The target was the addiction module toxin RelE: MRIYSKSTLIEFWKKNPKSEKQLRAFYSIIKNTEFKNSNEVIALFNTADVVKDGKIIFNICRNDFRLIVKFNYQKHAAFIRFIGTHKEYDKLNIESL

The starting nanobody, numbered sequentially along the chain rather than by an antibody scheme, was: EVQLLESGGGEVQPGGSLRLSCAASGFTISNDIMSWYRQAPGKQREWVSTIHPGGTPYYAESVKGRFTISRDNAKNTLYLQMSSLRAEDTAVYYCARYKLGPGSQLGFIEGVVWGQGTLVTVKP

Backbone model:
């Protein structure tokens, strides 16, 4: 799938180096894989949460970080909506992302 | 040092069967997430099946009931048993290893290694 954008992930892991391995792996998987629906994503990332509007919430470094991605399976695209700490995530309105 | 080598591909008639193997070295396959993917010409690589460390299998809807993922931990080998093969199953099949992070049962992926692929051709 096309993923928008790698620079968002790079900027985050430069500030949070412990996340680099998992975020690089996440990017590589999404970039090189055709996912047809959320069930296919969850089969691989079985701790992720499917929410409204094509959004999936991924856990990065256990509970340290949250990654929210909006998937458009018909357009073969994934959009990074949020990457941040657990504390920053707790302040979000996910519906407005 | 981590290596994956696929084998068992070939030509088969519609309705036929093949068993793919993925020999792993440099890690223990039961400790990580193991998957099969396929790529048809001019298309992106698509997910086929996954097996988690606990042995729980998952399948793409297009292959459910026809394909079975399994592993032999003594041989450190992943398998894909394919049956009722169709022309649309024609692809290069890849195995993949997803390295899980230390100490976690939450399924954090820290890396991916791909095999070189094995060609499956289902004749029309």
């Amino acid at each position: 799938m096309r993923i928008y954008s790698k620079s968002t992930l790079i900027e985050f892991w430069k500030k949070n180096p412990k996340s680099e391995k998992q975020l690089r792996a996440f990017y590589s998987i999404i970039k090189n894989t055709e996912f047809k629906n959320s069930n296919e994503v969850i089969a691989l990332f079985n701790t992720a949460d499917v929410v409204k509007d094509g959004k999936i919430i991924f856990n990065i470094c256990r509970n340290d970080f949250r990654l929210i991605v909006k998937f458009n399976y018909q357009k073969h695209a994934a959009f990074i909506r949020f990457i941040g700490t657990h504390k920053e995530y707790d302040k979000l309105n996910i519906e407005s992302l | 040092e981590v290596q994956l080598l696929e084998s068992g591909g070939g030509e088969v008639q519609p309705g036929g069967s093949l068993r793919l193997s993925c020999a792993a070295s440099g890690f223990t396959i039961s400790n990580d997430i193991m998957s099969w993917y396929r790529q048809a010409p001019g298309k992106q690589r698509e997910w086929v099946s996954t097996i988690h460390p606990g042995g729980t299998p998952y399948y793409a809807e297009s292959v459910k009931g026809r394909f079975t993922i399994s592993r032999d931990n003594a041989k450190n080998t992943l398998y894909l048993q394919m049956s009722s093969l169709r022309a649309e199953d024609t692809a290069v099949y890849y195995c993949a290893r997803y390295k899980l992070g230390p100490g976690s049962q939450l399924g954090f992926i820290e890396g991916v290694v791909w095999g070189q692929g094995t060609l499956v051709t289902v004749k029309p």

Every structure and effect described here came from a computed model of the interface, not from measurement.

The first mutant, S35T in CDR1, ranked about level with the starting design. Ser35 only grazed the target's Leu44, and threonine made no steady contact, while the binder's Glu110 lost a hydrogen bond to the target's Gln22. The extra methyl group brought no evident benefit, and serine stayed.

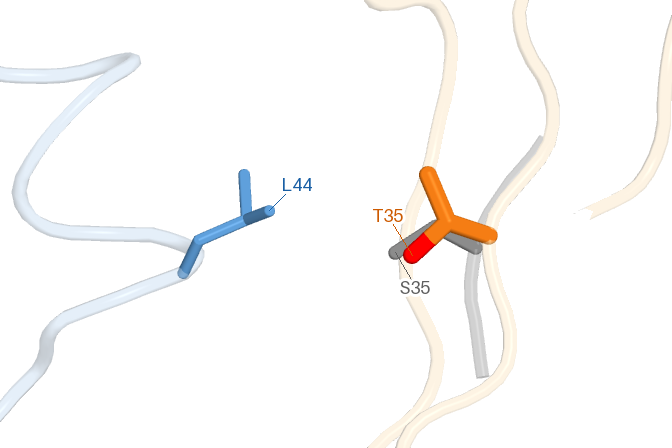
S35T beside the target's Leu44, with the old side chain in gray, the new one in orange and target residues in blue. These views use one predicted model apiece and draw its polar contacts as dashes; some don't hold up in repeat predictions, and the text doesn't count them.

L106M, in CDR3, was predicted to boost binding. Leu106 had only brushed the target's Thr47, whereas Met106 hydrogen-bonded to it through the binder's backbone. The unbranched side chain may have let the main chain settle against this target loop. Glu110 again lost its hydrogen bond to the target's Gln22, but the mutant became the best design so far.

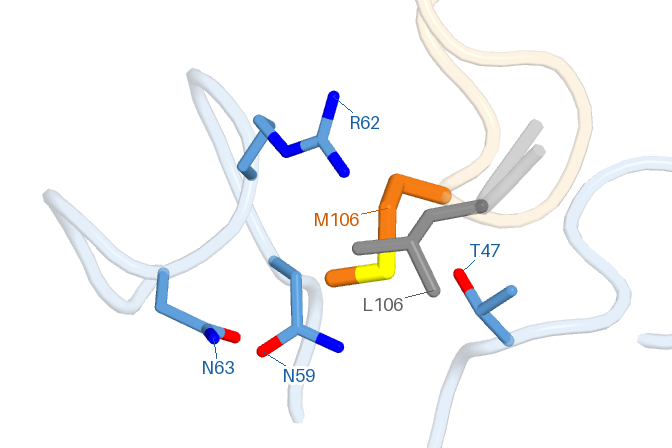
L106M with the target's Thr47, Asn59, Arg62 and Asn63.

M106V, made on that background, left predicted binding essentially unchanged. Valine gave up the backbone hydrogen bond to the target's Thr47 and rested against neighboring Asn46 instead. That bond was apparently dispensable when the residue had another way to engage the same loop. Methionine was retained.

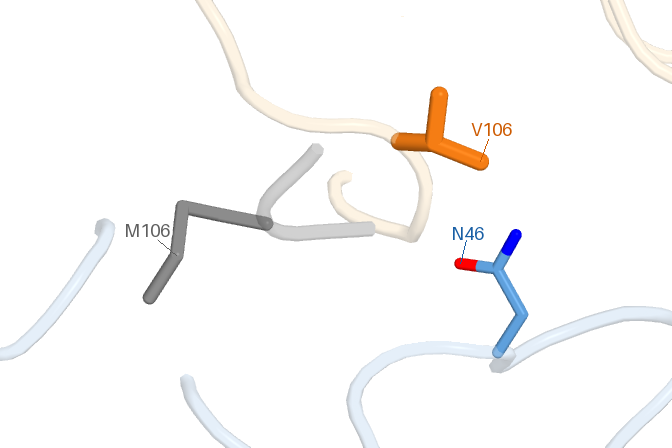
M106V near the target's Asn46, with the old binder laid onto the new pose.

Y98M, near the start of CDR3, was strongly favored by the calculation. Tyrosine had lain against the target's Ile29 and Leu44, hydrophobic residues on two helices. Methionine kept the Ile29 contact, while the binder's Thr50 now reached Leu44 and its Val112 reached Ile29. A flexible, nonpolar chain probably fitted this patch better than a rigid ring and let its neighbors close in. The mutation was carried forward with L106M.

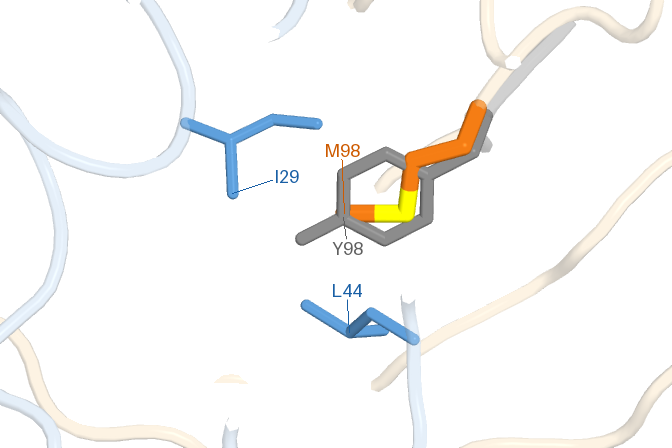
Y98M with the target's Ile29 and Leu44.

S35I ranked far below the best design so far. Serine had sat at the edge of the target's Leu44, but with isoleucine the nanobody could not be placed reliably, leaving no new contacts to interpret. A bulky, branched side chain may simply have lacked room there.

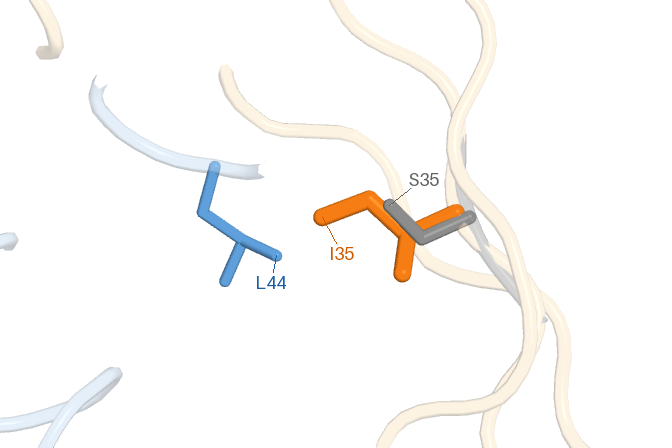
S35I next to the target's Leu44.

M98E was a poorer predicted binder. Where methionine had pressed against the target's Ile29, glutamate only skimmed Ile29 and Leu44, and the binder's Thr50 came away from Leu44. The binder's Phe108 exchanged the target's Arg62 for Phe26, Phe45 and Phe58, but this did not make up the loss. Placing a carboxylate against a hydrophobic patch was the likely cost, and Met98 stayed.

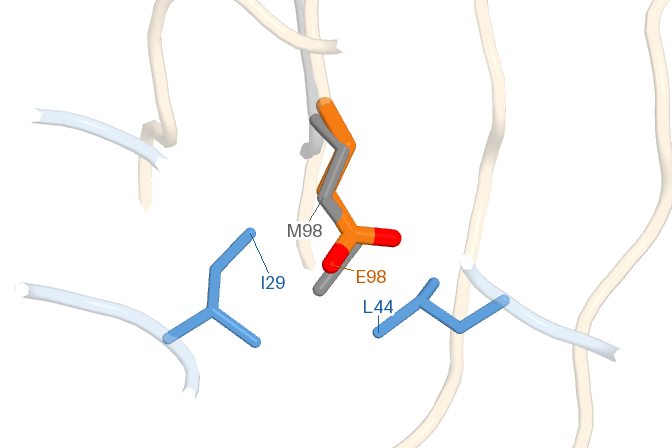
M98E with the target's Ile29 and Leu44.

F108W, in CDR3, made no appreciable difference to the ranking. In this background phenylalanine contacted the target's Gln22, Asn59, Cys61 and Arg62. Tryptophan kept Gln22 and Arg62 and added a hydrogen bond to Gln22, which perhaps offset the lost packing. The larger ring was tolerated but not adopted.

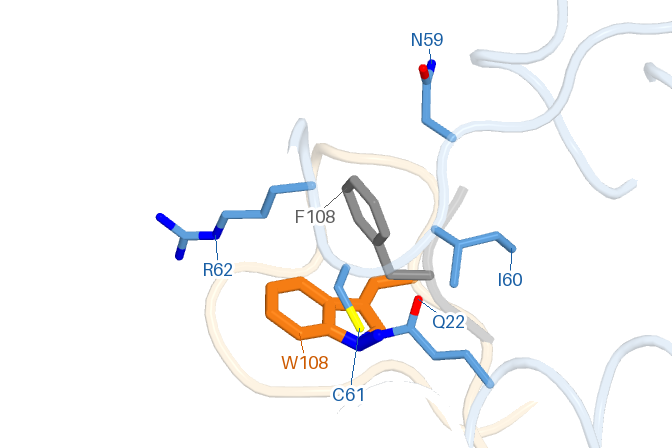
F108W among the target's Gln22, Asn59, Ile60, Cys61 and Arg62.

I109T, at the next position, was predicted to diminish binding sharply. Ile109 had nestled against the target's Ile29 and Phe45, and the threonine mutant gave no dependable model of the complex. Threonine is also beta-branched, but it is shorter and carries a hydroxyl, so it presumably could not cover that nonpolar surface.

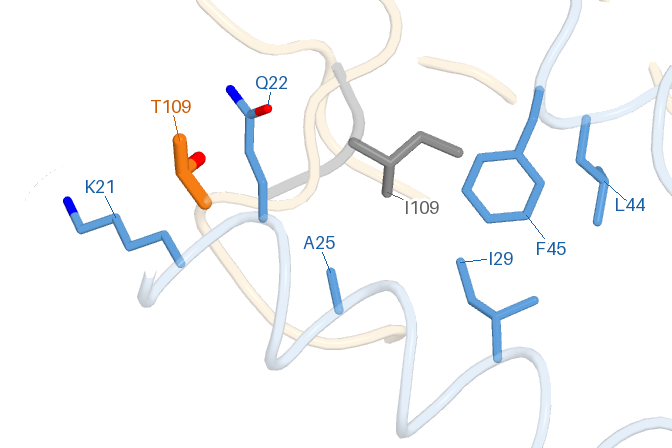
I109T laid onto the earlier design's pose, with the target's Lys21, Gln22, Ala25, Ile29, Leu44 and Phe45.

The calculation strongly disfavored E110Q, also in CDR3. Glutamate had lain along the target's Lys21, whereas glutamine lay against Gln22. Because the two side chains are nearly the same size, the loss of negative charge near the lysine was the simplest explanation, although the model had shown no salt bridge there.

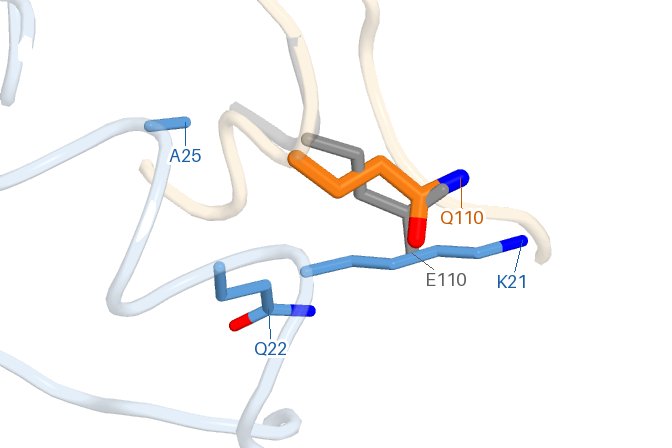
E110Q with the target's Lys21, Gln22 and Ala25.

S35M was a much poorer predicted binder. Methionine made full contact with the target's Leu44, which serine had hardly reached, but the surrounding interface shifted. The binder's framework residue Tyr37 left the target's Thr33, while its Arg45, Glu110 and Trp114 picked up the target's Asn32, Gln22 and Ile29, respectively. The added contacts did not account for the drop. As with isoleucine, bulk at position 35 may have disturbed how the nanobody seated.

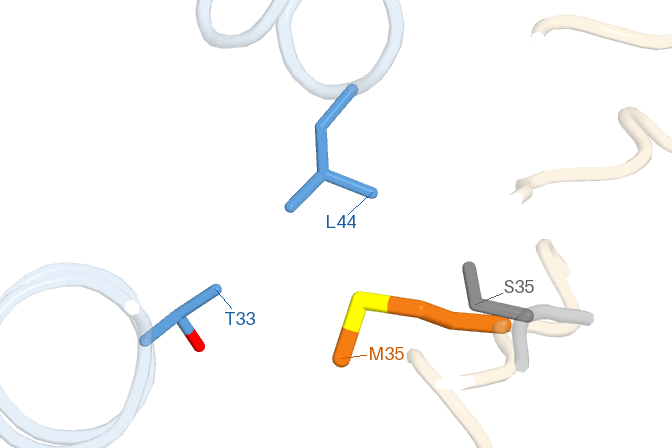
S35M with the target's Thr33 and Leu44.

G107I, in CDR3, ranked far lower. Glycine had passed lightly over the target's Asn46, Thr47 and Asn59, and with isoleucine no trustworthy arrangement of the two proteins emerged. The loop may have needed either the clearance or the unusual backbone angles that glycine allows.

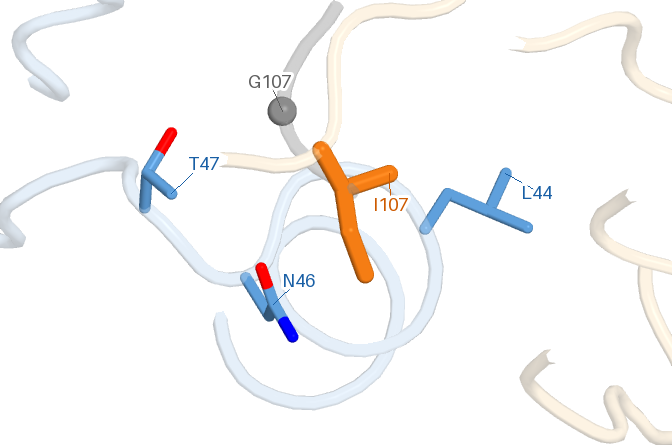
G107I with the target's Leu44, Asn46 and Thr47.

G101P, earlier in the same loop, ranked higher. Glycine had made no steady contact, and proline only just reached the target's Gln22, so the benefit was probably indirect. The binder's Phe108 left the target's Arg62 and gained Phe26 and Phe45, and His52 in CDR2 formed a hydrogen bond to the target's Asn46, although the binder's Thr50 lost Leu44. Proline restricts the backbone and may have held CDR3 in a shape suited to the site. It joined Met98 and Met106 in the best design so far.

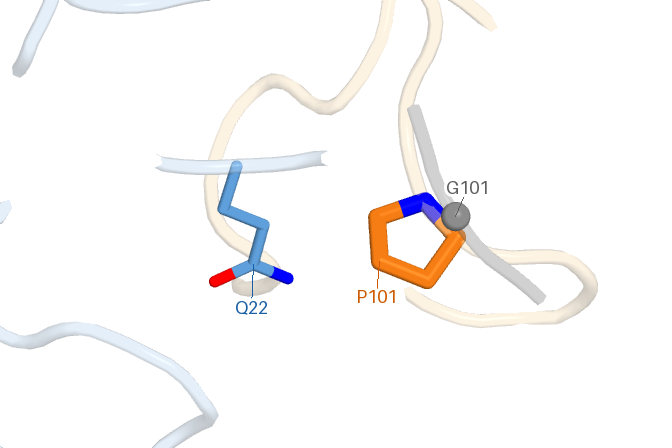
G101P near the target's Gln22.

M98Y, which restored the starting residue, was predicted to diminish binding greatly. Methionine and tyrosine both touched the target's Ile29 and Leu44 in this background, so their direct partners did not explain the difference. With tyrosine, however, the binder's Val112 lost Ile29, and its Lys99 came close to the like-charged Lys21 of the target. This again suggested that the ring kept neighboring residues from fitting well.

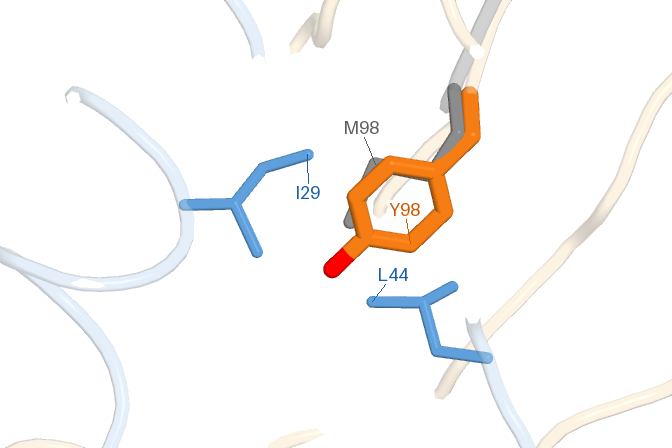
M98Y with the target's Ile29 and Leu44.

F108L was disfavored by the calculation. Phe108 by now sat against the target's Gln22 and a hydrophobic cluster of Phe26, Phe45, Phe58 and Ile60. Leucine contacted only Asn59, and the binder's Glu110 slipped off Gln22. Nonpolar character alone seemed insufficient without the reach and flat face of a ring.

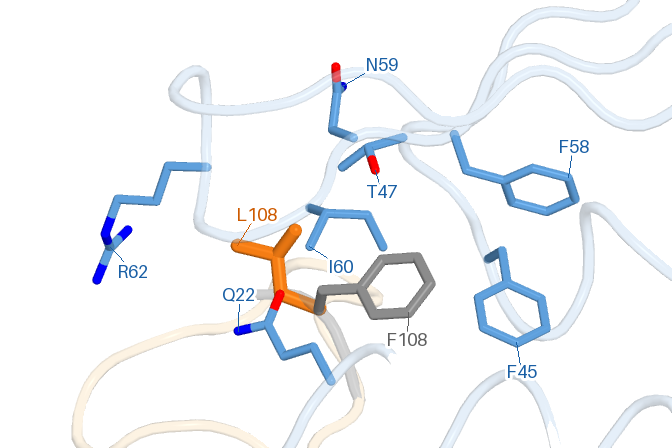
F108L with the target's Gln22, Phe45, Phe58, Asn59 and Ile60.

F108T ranked far below the best design so far. Threonine lost the whole hydrophobic cluster and only grazed the target's Gln22, Asn59 and Cys61. The binder's Thr50 regained the target's Leu44, but His52 lost its hydrogen bond to Asn46 and Glu110 its contact with Gln22. The steeper fall than with leucine was consistent with removing both size and hydrophobicity.

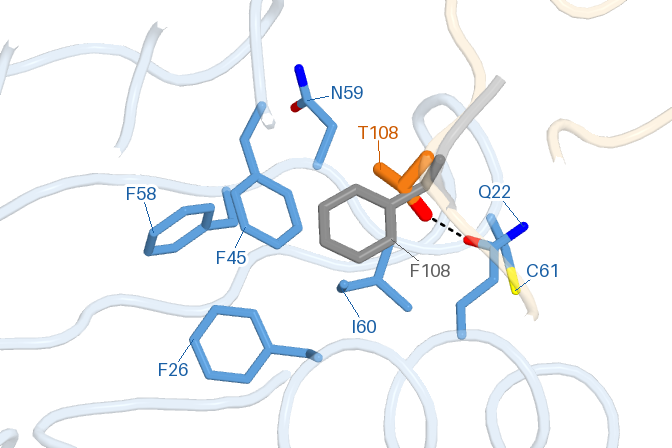
F108T with the target's Gln22, Phe26, Phe45, Phe58, Asn59, Ile60 and Cys61.

I109L gave a far poorer predicted binder. Isoleucine had bridged the target's Ile29, Leu44 and Phe45, and leucine kept only Phe45. The two are isomers, so the position of the branch appeared to matter. Together with the threonine result, this implied that the site needed both isoleucine's shape and its nonpolar surface.

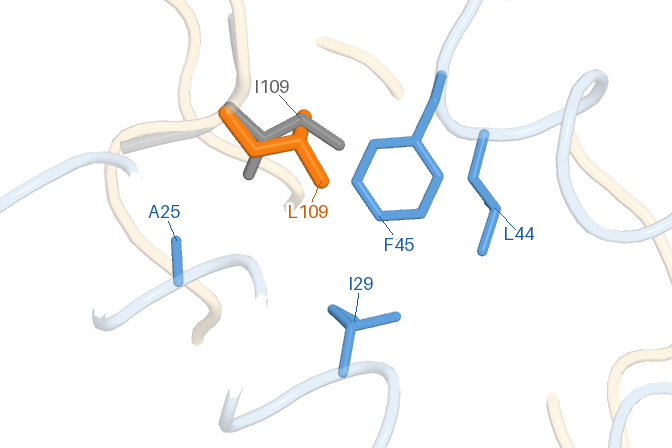
I109L with the target's Ala25, Ile29, Leu44 and Phe45.

F108W, this time with Pro101 present, was neither favored nor disfavored. Tryptophan left the hydrophobic cluster for the target's Thr47 and Arg62, and the binder's Glu110 lost Gln22. In exchange, the binder's Thr50 met the target's Leu44, Met106 met Thr47, and the Gly107 backbone hydrogen-bonded to Asn46. The larger ring seemed to support a different but comparable arrangement, and phenylalanine was kept.

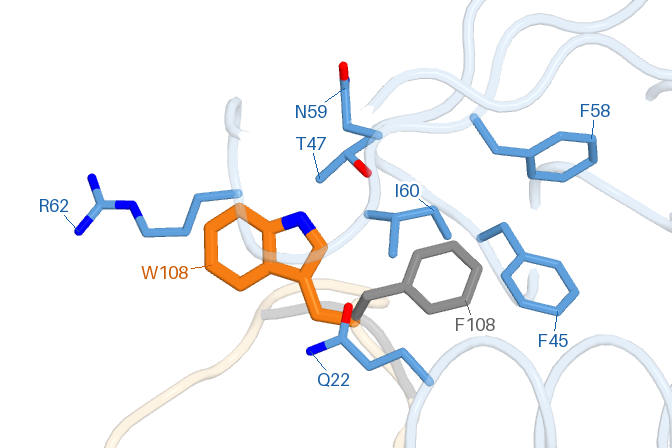
F108W with the target's Gln22, Phe45, Thr47, Phe58, Ile60 and Arg62.

The best design overall was Y98M+G101P+L106M, a far better predicted binder than the start, with a confidently modelled interface: EVQLLESGGGEVQPGGSLRLSCAASGFTISNDIMSWYRQAPGKQREWVSTIHPGGTPYYAESVKGRFTISRDNAKNTLYLQMSSLRAEDTAVYYCARMKLPPGSQMGFIEGVVWGQGTLVTVKP

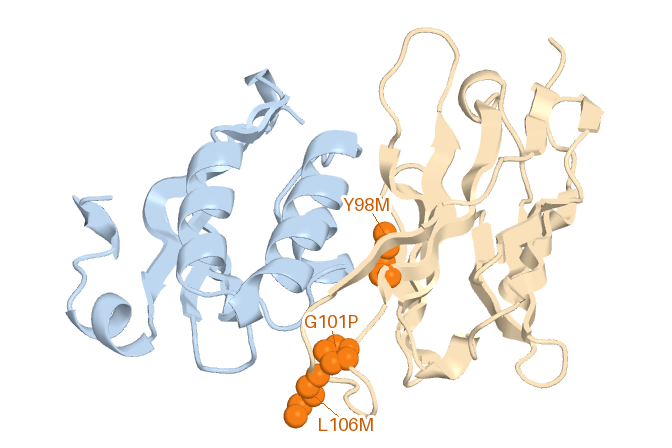
The whole final complex, with the target in pale blue, the binder in pale orange and the side chains that differ from the start as orange spheres.

The predictions favored a binder whose CDR3 fitted closely onto RelE's hydrophobic surface. Flexible, nonpolar Met98 and beta-branched Ile109, assisted by Val112, together covered the target's Ile29, Leu44 and Phe45. Position 108 needed an aromatic ring, with phenylalanine reaching the target's phenylalanine cluster and tryptophan doing about as well through other contacts. The calculation also preferred glutamate at 110 beside the target's Lys21, proline at 101, glycine at 107, and methionine or valine at 106.

Outside CDR3, the binder's Tyr37 lay against the target's Thr33, Arg45 paired backbones with Glu34, and Glu46 formed a salt bridge with Lys36. The binder's Trp47, His52 and Tyr58 gathered around the target's Ala43. None of these was mutated, so their importance remained untested. The changes to avoid, according to the predictions, were a bulky residue at 35 or 107, tyrosine or glutamate at 98, a smaller nonaromatic residue at 108, loss of the charge at 110, and even as conservative a replacement as leucine at 109.